# Mutations at the interface of a nanobody with a Bacillaceae acylphosphatase

The binder covers a largely helical face of a Bacillaceae acylphosphatase, where a hydrophobic patch is bordered by polar and charged side chains. The binder is a nanobody (VHH), numbered sequentially along its chain rather than by an antibody scheme. All structures and binding outcomes described here come from computation, not experiment.

Target sequence: MKTLHIIVNGRVQEVGFRFHAQMMASANDLTGWVKNREDGSVEIMAQGENKQLEDFLKDLKKGNRYAKVDDMSVKGELHSETFSEFKIVH

Starting nanobody: ELQLVESGGGLVQAGGSLTVSCAASGFTLSGSKNHWSRQAPGKERELVATIKPDGKTYYADTVKGRFTISRDNAKNTLYLQMNSLKPEDTAMYYCARLEKGRGTTFYWGQGTQVTVSG

Predicted starting complex, target first:
């Protein structure tokens, strides 16, 4: 069980990217959350097993039909609450 | 031919109930995760409910306690029972099946319209 803090840059707001992230998290059995930041990036907290987190990062990098991921910052969290689902936060 | 066909949408008054269905052909629903999502006019698509092969379920906060996802394996059909419907539940409802192989793929249906008046 590991928690990653992820910042996604690119054309990632208003293009269905948060829904994409939620579906990819569901596909990889991850919990956490995703939200839009005021600087135009998308912030994600993702919690699960290492292999599933790796697959999730690959799915995020692909983007979707309208989203384009230019860069991703990924950082491990040493002390994190346990999440029970993967939510879109406003 | 691999198909997901939603049905059962329609017009219902606020406070009412409706069940929508998703019949699958060409593959089996029970071996994978199945989802309902929705898209209201002018809104982004959102995940509504998920059911796993083991029967465990997840719901969006906006529908918890009102909506129930279920699956009939003998009929290869996914259901969404919607109770205490509100005008904000008005949307096109889509079912999806997760397929994981070399990559992550969702198969989506064409949707069924639910309109809640009042």
């Amino acid at each position: 069980m590991k928690t990653l803090h992820i910042i996604v840059n690119g054309r990632v707001q208003e293009v269905g990217f948060r829904f994409h992230a939620q579906m990819m998290a569901s596909a990889n059995d991850l919990t956490g959350w995703v939200k839009n930041r005021e600087d135009g990036s998308v912030e994600i907290m993702a919690q699960g097993e290492n292999k599933q987190l790796e697959d999730f990062l690959k799915d995020l990098k692909k983007g979707n039909r309208y989203a384009k991921v230019d860069d991703m910052s990924v950082k491990g969290e040493l002390h994190s609450e346990t999440f029970s689902e993967f939510k879109i936060v406003h | 031919e691999l198909q997901l066909v939603e049905s059962g949408g329609g017009l219902v008054q606020a406070g009412g109930s409706l069940t929508v269905s998703c019949a699958a052909s060409g593959f089996t629903l029970s071996g994978s995760k199945n989802h309902w999502s929705r898209q209201a006019p002018g809104k982004e698509r959102e995940l509504v409910a998920t059911i796993k092969p083991d029967g465990k379920t997840y719901y969006a906060d906006t529908v918890k306690g009102r909506f129930t996802i279920s699956r009939d394996n003998a009929k290869n059909t996914l259901y969404l029972q919607m109770n205490s419907l509100k005008p904000e539940d008005t949307a096109m409802y889509y079912c999806a099946r997760l397929e994981k192989g070399r990559g992550t793929t969702f198969y989506w249906g064409q949707g069924t319209q639910v309109t809640v008046s009042g």

Initially, binder H35, S37, R45, L47, F106 and W108 cover the patch around target F19 and M23. At its border, binder K33 and K52 pair with target D29, and binder E44 with target R18. Each step mutates the working design, meaning the best so far, and is compared with it.

## The polar border and CDR2

Step 1 combines K33R and K100Y. Binder K33, in CDR1, forms a salt bridge with target D29 and a hydrogen bond to the S26 backbone, while K100, in CDR3, hydrogen-bonds to target N28. Predicted affinity decreases sharply, and the pair is discarded. The mutant cannot be placed reliably on the target, so neither its contacts nor the responsible mutation can be identified.

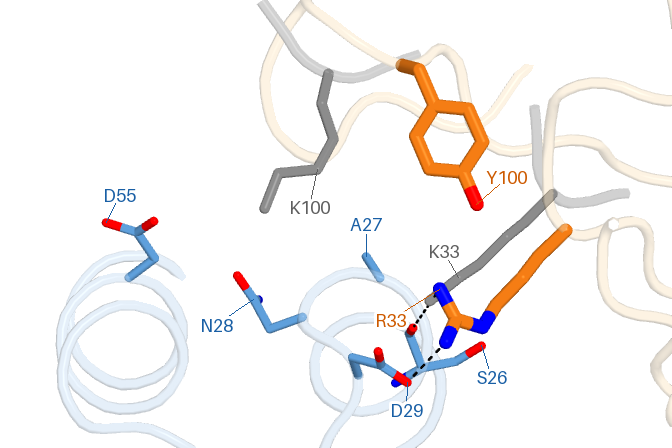
K33R and K100Y near target S26, N28 and D29, with old side chains in gray, new ones in orange and target residues in blue. The close-ups each come from a single predicted structure, whose polar contacts are dashed; the discussion ignores those that don't recur across predictions.

Step 2 makes K56S at a CDR2 position with no lasting target contact. Predicted affinity is essentially unchanged, and K56 stays. Serine is equally detached, which probably explains the indifference.

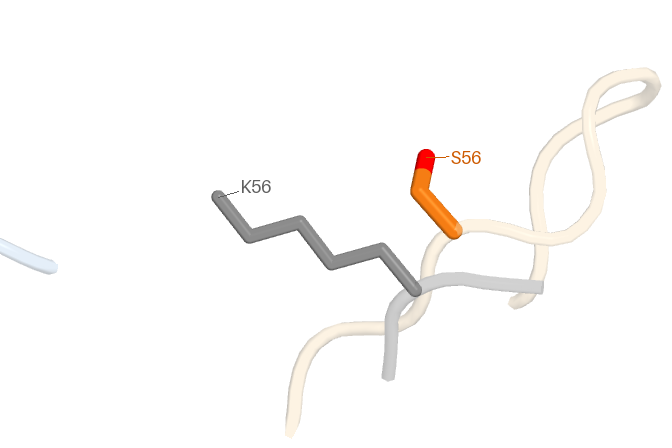
K56S, with no target residue near enough to draw.

## CDR3 and the target helices

Step 3 pairs Y59F with T104S. Binder Y59 only grazes target E85, whereas T104 rests on target M24 and hydrogen-bonds to target D59. The pair is computed to be favorable and enters the working design. Binder F59 remains peripheral, while S104 keeps both contacts and adds a backbone hydrogen bond to target D59. Removing threonine's methyl group may let the loop settle closer, although the two mutations are not separated.

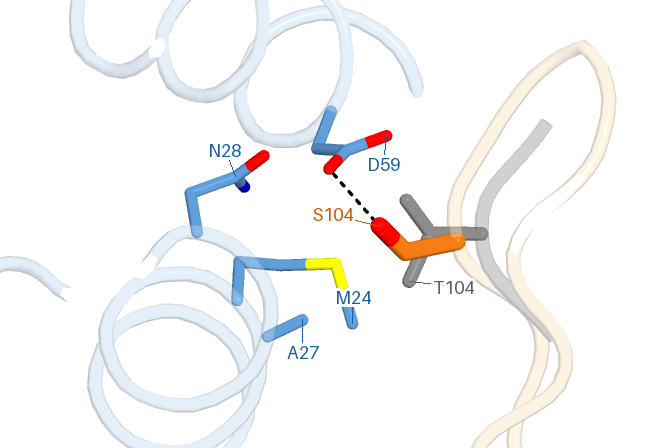
T104S beside target M24, A27, N28 and D59.

In step 4, G103T replaces a glycine that brushes target D59 and K62. Predicted affinity holds level, so glycine remains. Threonine lies against target K58 and K62 and hydrogen-bonds to the latter; contacts with such flexible lysines may be worth little.

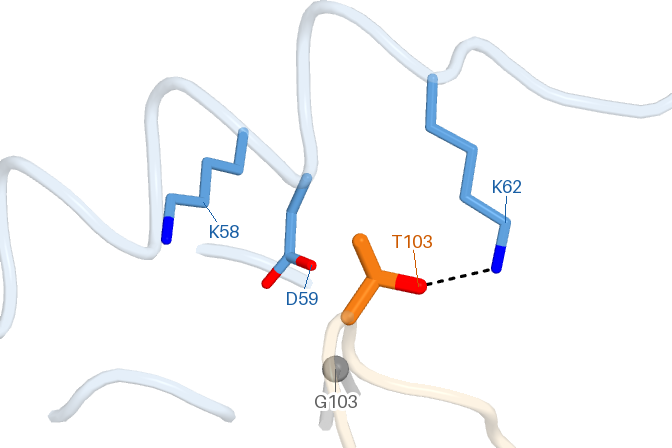
G103T beside target K58, D59 and K62.

Step 5 introduces L98Q where leucine sits against target A27. Predicted affinity decreases, and leucine is retained. Glutamine still meets A27 and hydrogen-bonds to target S26, but binder H35 loses its own bond to S26. Binder K52 loses its salt bridge, and L47 trades a backbone bond to target Q22 for contact with F19. Replacing leucine appears to unsettle the surrounding polar contacts.

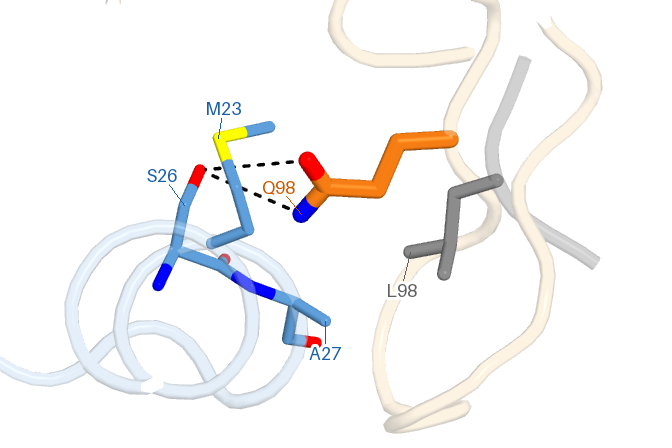
L98Q with target M23, S26 and A27.

Step 6 combines S32T, at a position without stable contacts, and S104Y, at the serine that engages target M24 and D59. The combination is computed to be unfavorable and is dropped. T32 stays clear, while Y104 lies on target A27 and gives up M24 and D59. Binder L47, K52 and K100 lose polar contacts, and K64 nears the like-charged target K87, although binder E44 gains contact with target E14. Tyrosine may fit poorly here, but S32T cannot be excluded.

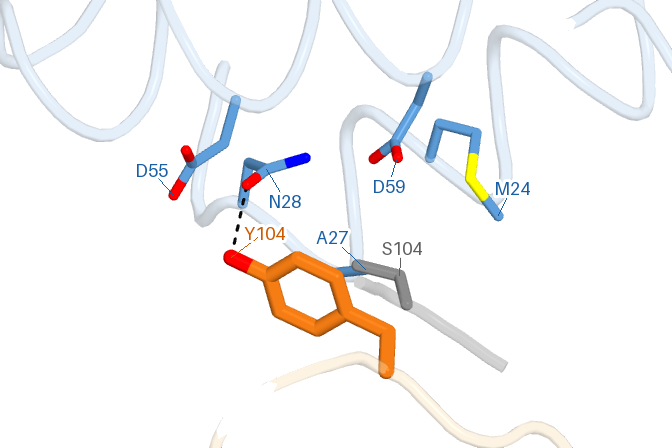
S104Y among target M24, A27, N28 and D59.

Step 7 joins R102G to G103T. Binder R102 has no persistent partner, and G103 skims target D59 and K62. The pair is computed to be neutral and is not adopted. Threonine makes the same lysine contacts as in step 4, and G102 only grazes target K58, apparently adding little.

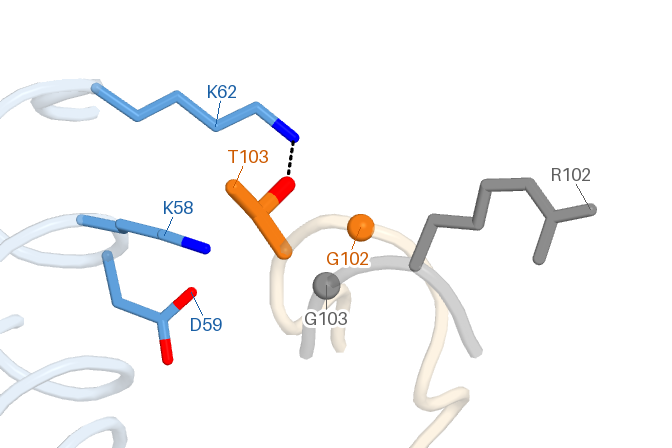
R102G and G103T near target K58, D59 and K62.

Step 8 makes S104F alone, again replacing the serine on target M24 and D59. Predicted affinity stays about the same, and serine is kept. Phenylalanine covers target M24, A27 and N28, but the D59 bonds disappear, as do the polar contacts of binder L47, K52 and K100. Broader packing may offset these losses. Since step 6 shares them, they alone do not explain its result.

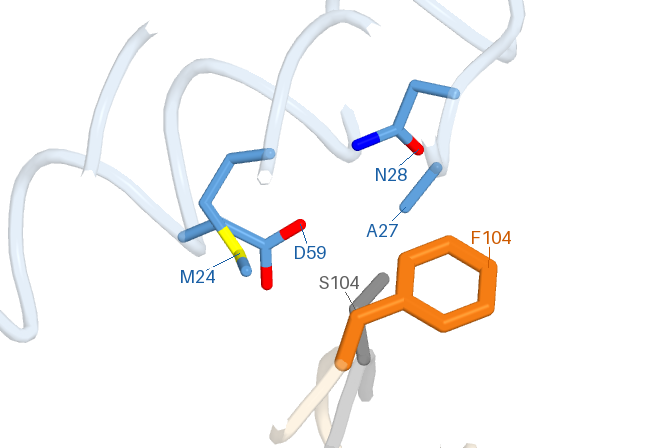
S104F against target M24, A27, N28 and D59.

In step 9, L98F enlarges the residue resting on target A27. This is computed to be unfavorable and is rejected. The ring reaches no new partner, and binder H35, K52 and K100 lose their links to target S26, D29 and N28, respectively. Together with L98Q, this suggests that leucine's size and nonpolar character let its neighbors seat properly.

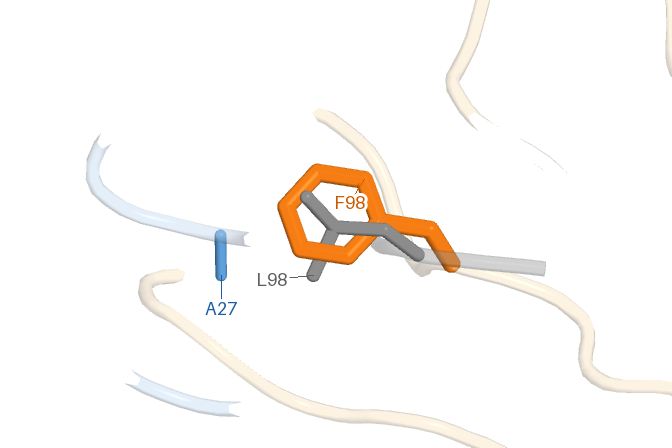
L98F next to target A27.

## CDR2 and the rim of the interface

Step 10, K52N, replaces one of the two binder lysines paired with target D29. Predicted affinity shows no clear change, and K52 stays. Asparagine scarcely reaches D29, while binder K33 gains packing against target S26 and A27. One lysine may be enough for this aspartate.

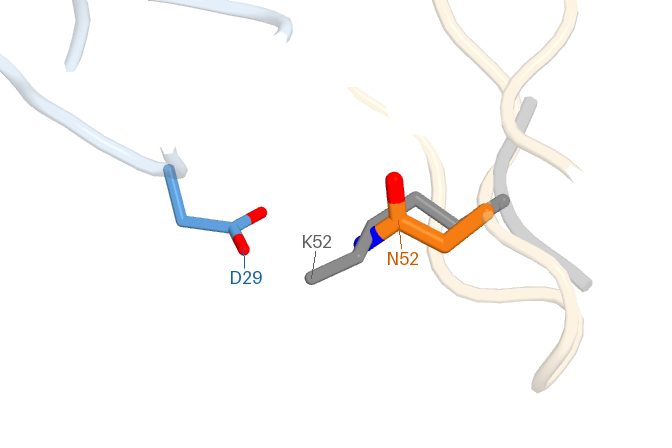
K52N facing target D29.

Step 11 combines L29F, F59Y, R102G and S104T. Binder L29 and R102 lack stable contacts, F59 grazes target E85, and S104 engages target M24 and D59. Predicted affinity decreases, and none is kept. T104 retains the packing and side-chain hydrogen bond but lacks the backbone bond to target D59, and the other positions gain nothing. This mirrors step 3 and points toward position 104 without isolating it.

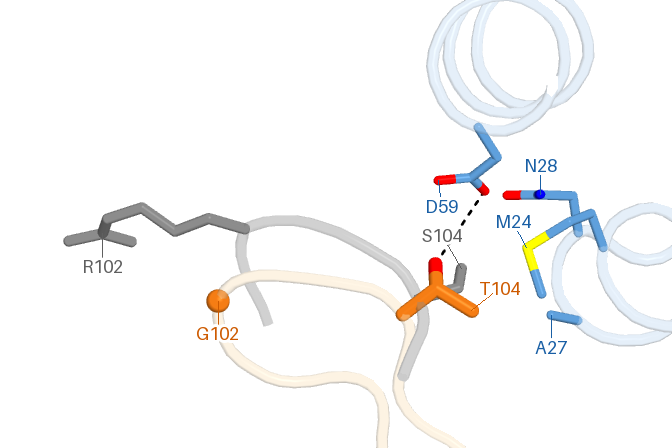
S104T and R102G, with target M24, A27, N28 and D59.

Step 12 applies K56S and E99Y to two residues that do not consistently meet the target. The computed effect is neutral, leaving the working design as it is. Neither replacement finds a partner, which is the likely reason.

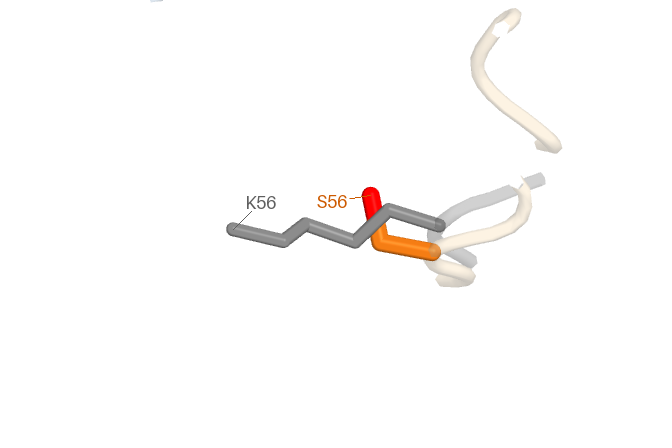
K56S, with no target residue within drawing range.

Step 13 makes F59K, at the fringe of target E85, and S104N, over target M24 and D59. Predicted affinity is about equal, and neither is carried forward. Binder K59 makes no lasting contact. N104 packs against target M24, A27 and D59 and hydrogen-bonds to D59, but the backbone bond is gone, as is the bond from binder K100 to target N28. As with phenylalanine, added packing may compensate.

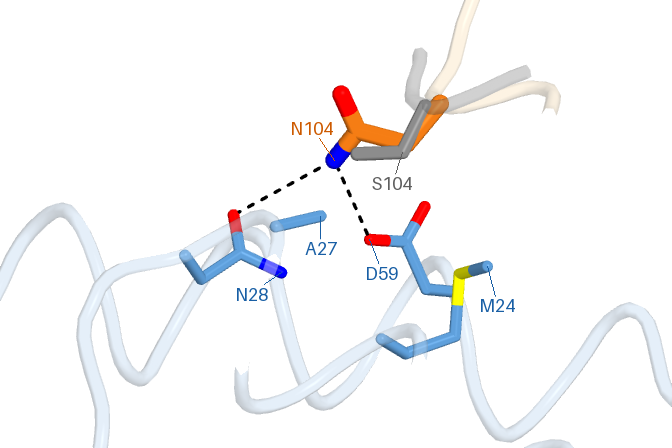
S104N among target M24, A27, N28 and D59.

Step 14 introduces Y58K. This binder tyrosine lies against target E85 in the starting model but has no stable contact in the working design. Predicted affinity increases, and the mutation is adopted. The lysine only lightly touches target T31 and S84, so direct contacts do not explain the gain. Longer-range attraction to acidic target residues such as D29 and E85 is one possibility.

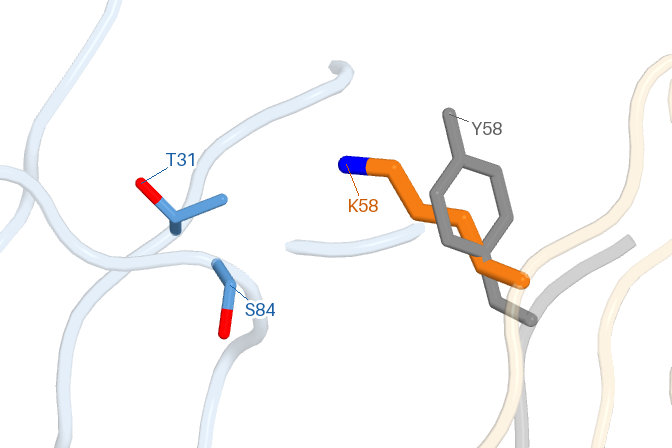
Y58K near target T31 and S84.

Step 15 combines P53R, K56S, F59Y and R102E. Binder P53 and K56 have no regular partners, while F59 and R102 brush target E85 and K62, respectively. The set is computed to be neutral and is left out. Only Y59 retains even a marginal contact. Tolerance of tyrosine here further hints that T104S accounts for the gain in step 3.

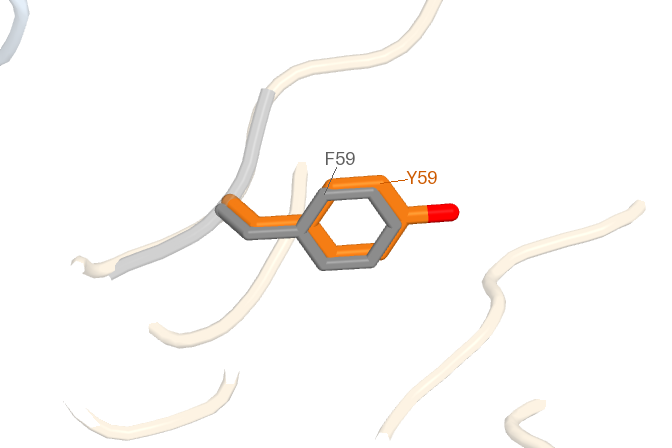
F59Y, with no target residue close enough to appear.

In step 16, K52A truncates a lysine that forms a salt bridge with target D29. Predicted affinity is again steady, and lysine remains. Alanine does not engage the target. Binder K33 and T50 lose hydrogen bonds to the target A27 backbone and S26, respectively, while binder K100 gains one to the A27 backbone. As in step 10, the K52 salt bridge appears dispensable.

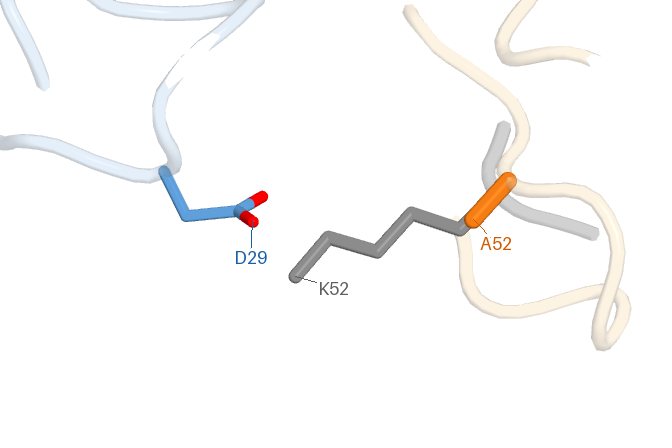
K52A opposite target D29.

## The CDR3 tip and the central helix

Step 17 brings together G31N, T50M, R102G and G103T. Binder G31 has no stable contact, T50 hydrogen-bonds to target S26, R102 grazes target K62, and G103 grazes target D59 and K62. The combination is computed to be favorable, and all four join the working design. N31 stays free, M50 and G102 lightly touch target S26 and K58, respectively, and T103 packs against target K58 and K62 with a hydrogen bond to K62. Because R102G with G103T is neutral in step 7, the gain may involve M50, N31 or the combined context; no single mutation can be credited.

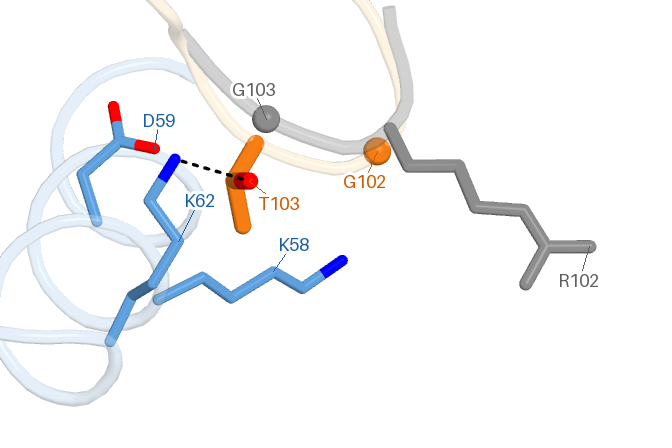
G103T and R102G beside target K58, D59 and K62.

Step 18 makes K100Y, T103Y, S104Y and F106Y. Binder K100 bonds to target N28, T103 meets target K58 and K62, S104 engages target M24, D59 and K62, and F106 covers target M23, M24 and A27. Predicted affinity decreases steeply, and the set is rejected. The nanobody shifts: Y100 meets target K62, Y103 reaches target N64 and R65, Y104 spans target H20, M24, D59, K62 and G63, and Y106 lies on target F19 and M23 while bonding to H20. Binder K33 and M50 gain some packing, but K33 loses its bonds to target S26 and D29, and H35 its bond to S26. The bulkier loop probably pulls the binder off these polar anchors.

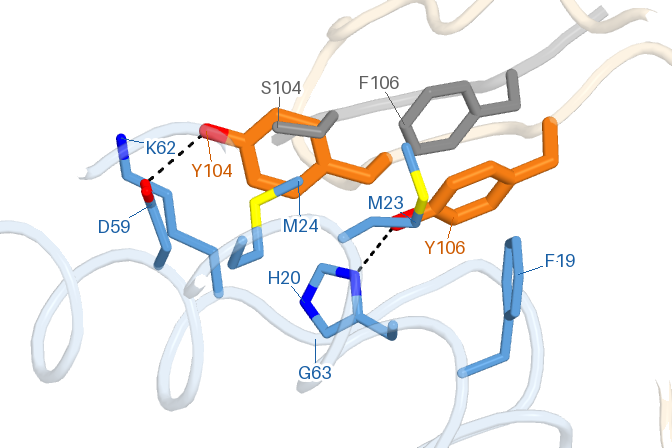
S104Y and F106Y near target F19, H20, M23, M24, D59 and K62, with the old binder superimposed on the new pose.

## The complete interface

The best design overall comes from step 17 and carries G31N, T50M, Y58K, Y59F, R102G, G103T and T104S. Its predicted affinity is far above that of the starting nanobody, and its interface is modelled with confidence.

Final nanobody: ELQLVESGGGLVQAGGSLTVSCAASGFTLSNSKNHWSRQAPGKERELVAMIKPDGKTKFADTVKGRFTISRDNAKNTLYLQMNSLKPEDTAMYYCARLEKGGTSTFYWGQGTQVTVSG

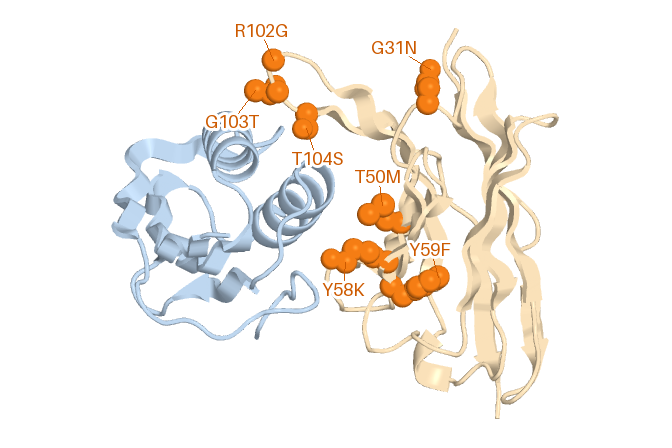
The final complex, with the target in pale blue, the binder in pale orange and side chains that differ from the start as orange spheres.

The predictions favor a largely nonpolar cover over target F19, M23, M24 and A27, supplied by binder L47, L98, F106 and W108. Of these, only position 98 is varied alone, and leucine is preferred to both glutamine and phenylalanine. Around this core, the favored models keep binder K33 against target S26 and D29, H35 bonded to target S26, and K100 bonded to target N28. Acidic binder E44 and D61 pair with target R18 and K87, though neither is tested.

At binder position 104, the predictions favor a small serine that bonds to target D59 through both side chain and backbone. Phenylalanine and asparagine are tolerated there, while designs with threonine or tyrosine fare worse, always alongside other mutations. Lysine is preferred to tyrosine at binder position 58, whereas positions 52 and 56 are permissive. The changes to avoid are a polar or aromatic replacement for L98, K33R together with K100Y, and a CDR3 crowded with tyrosines.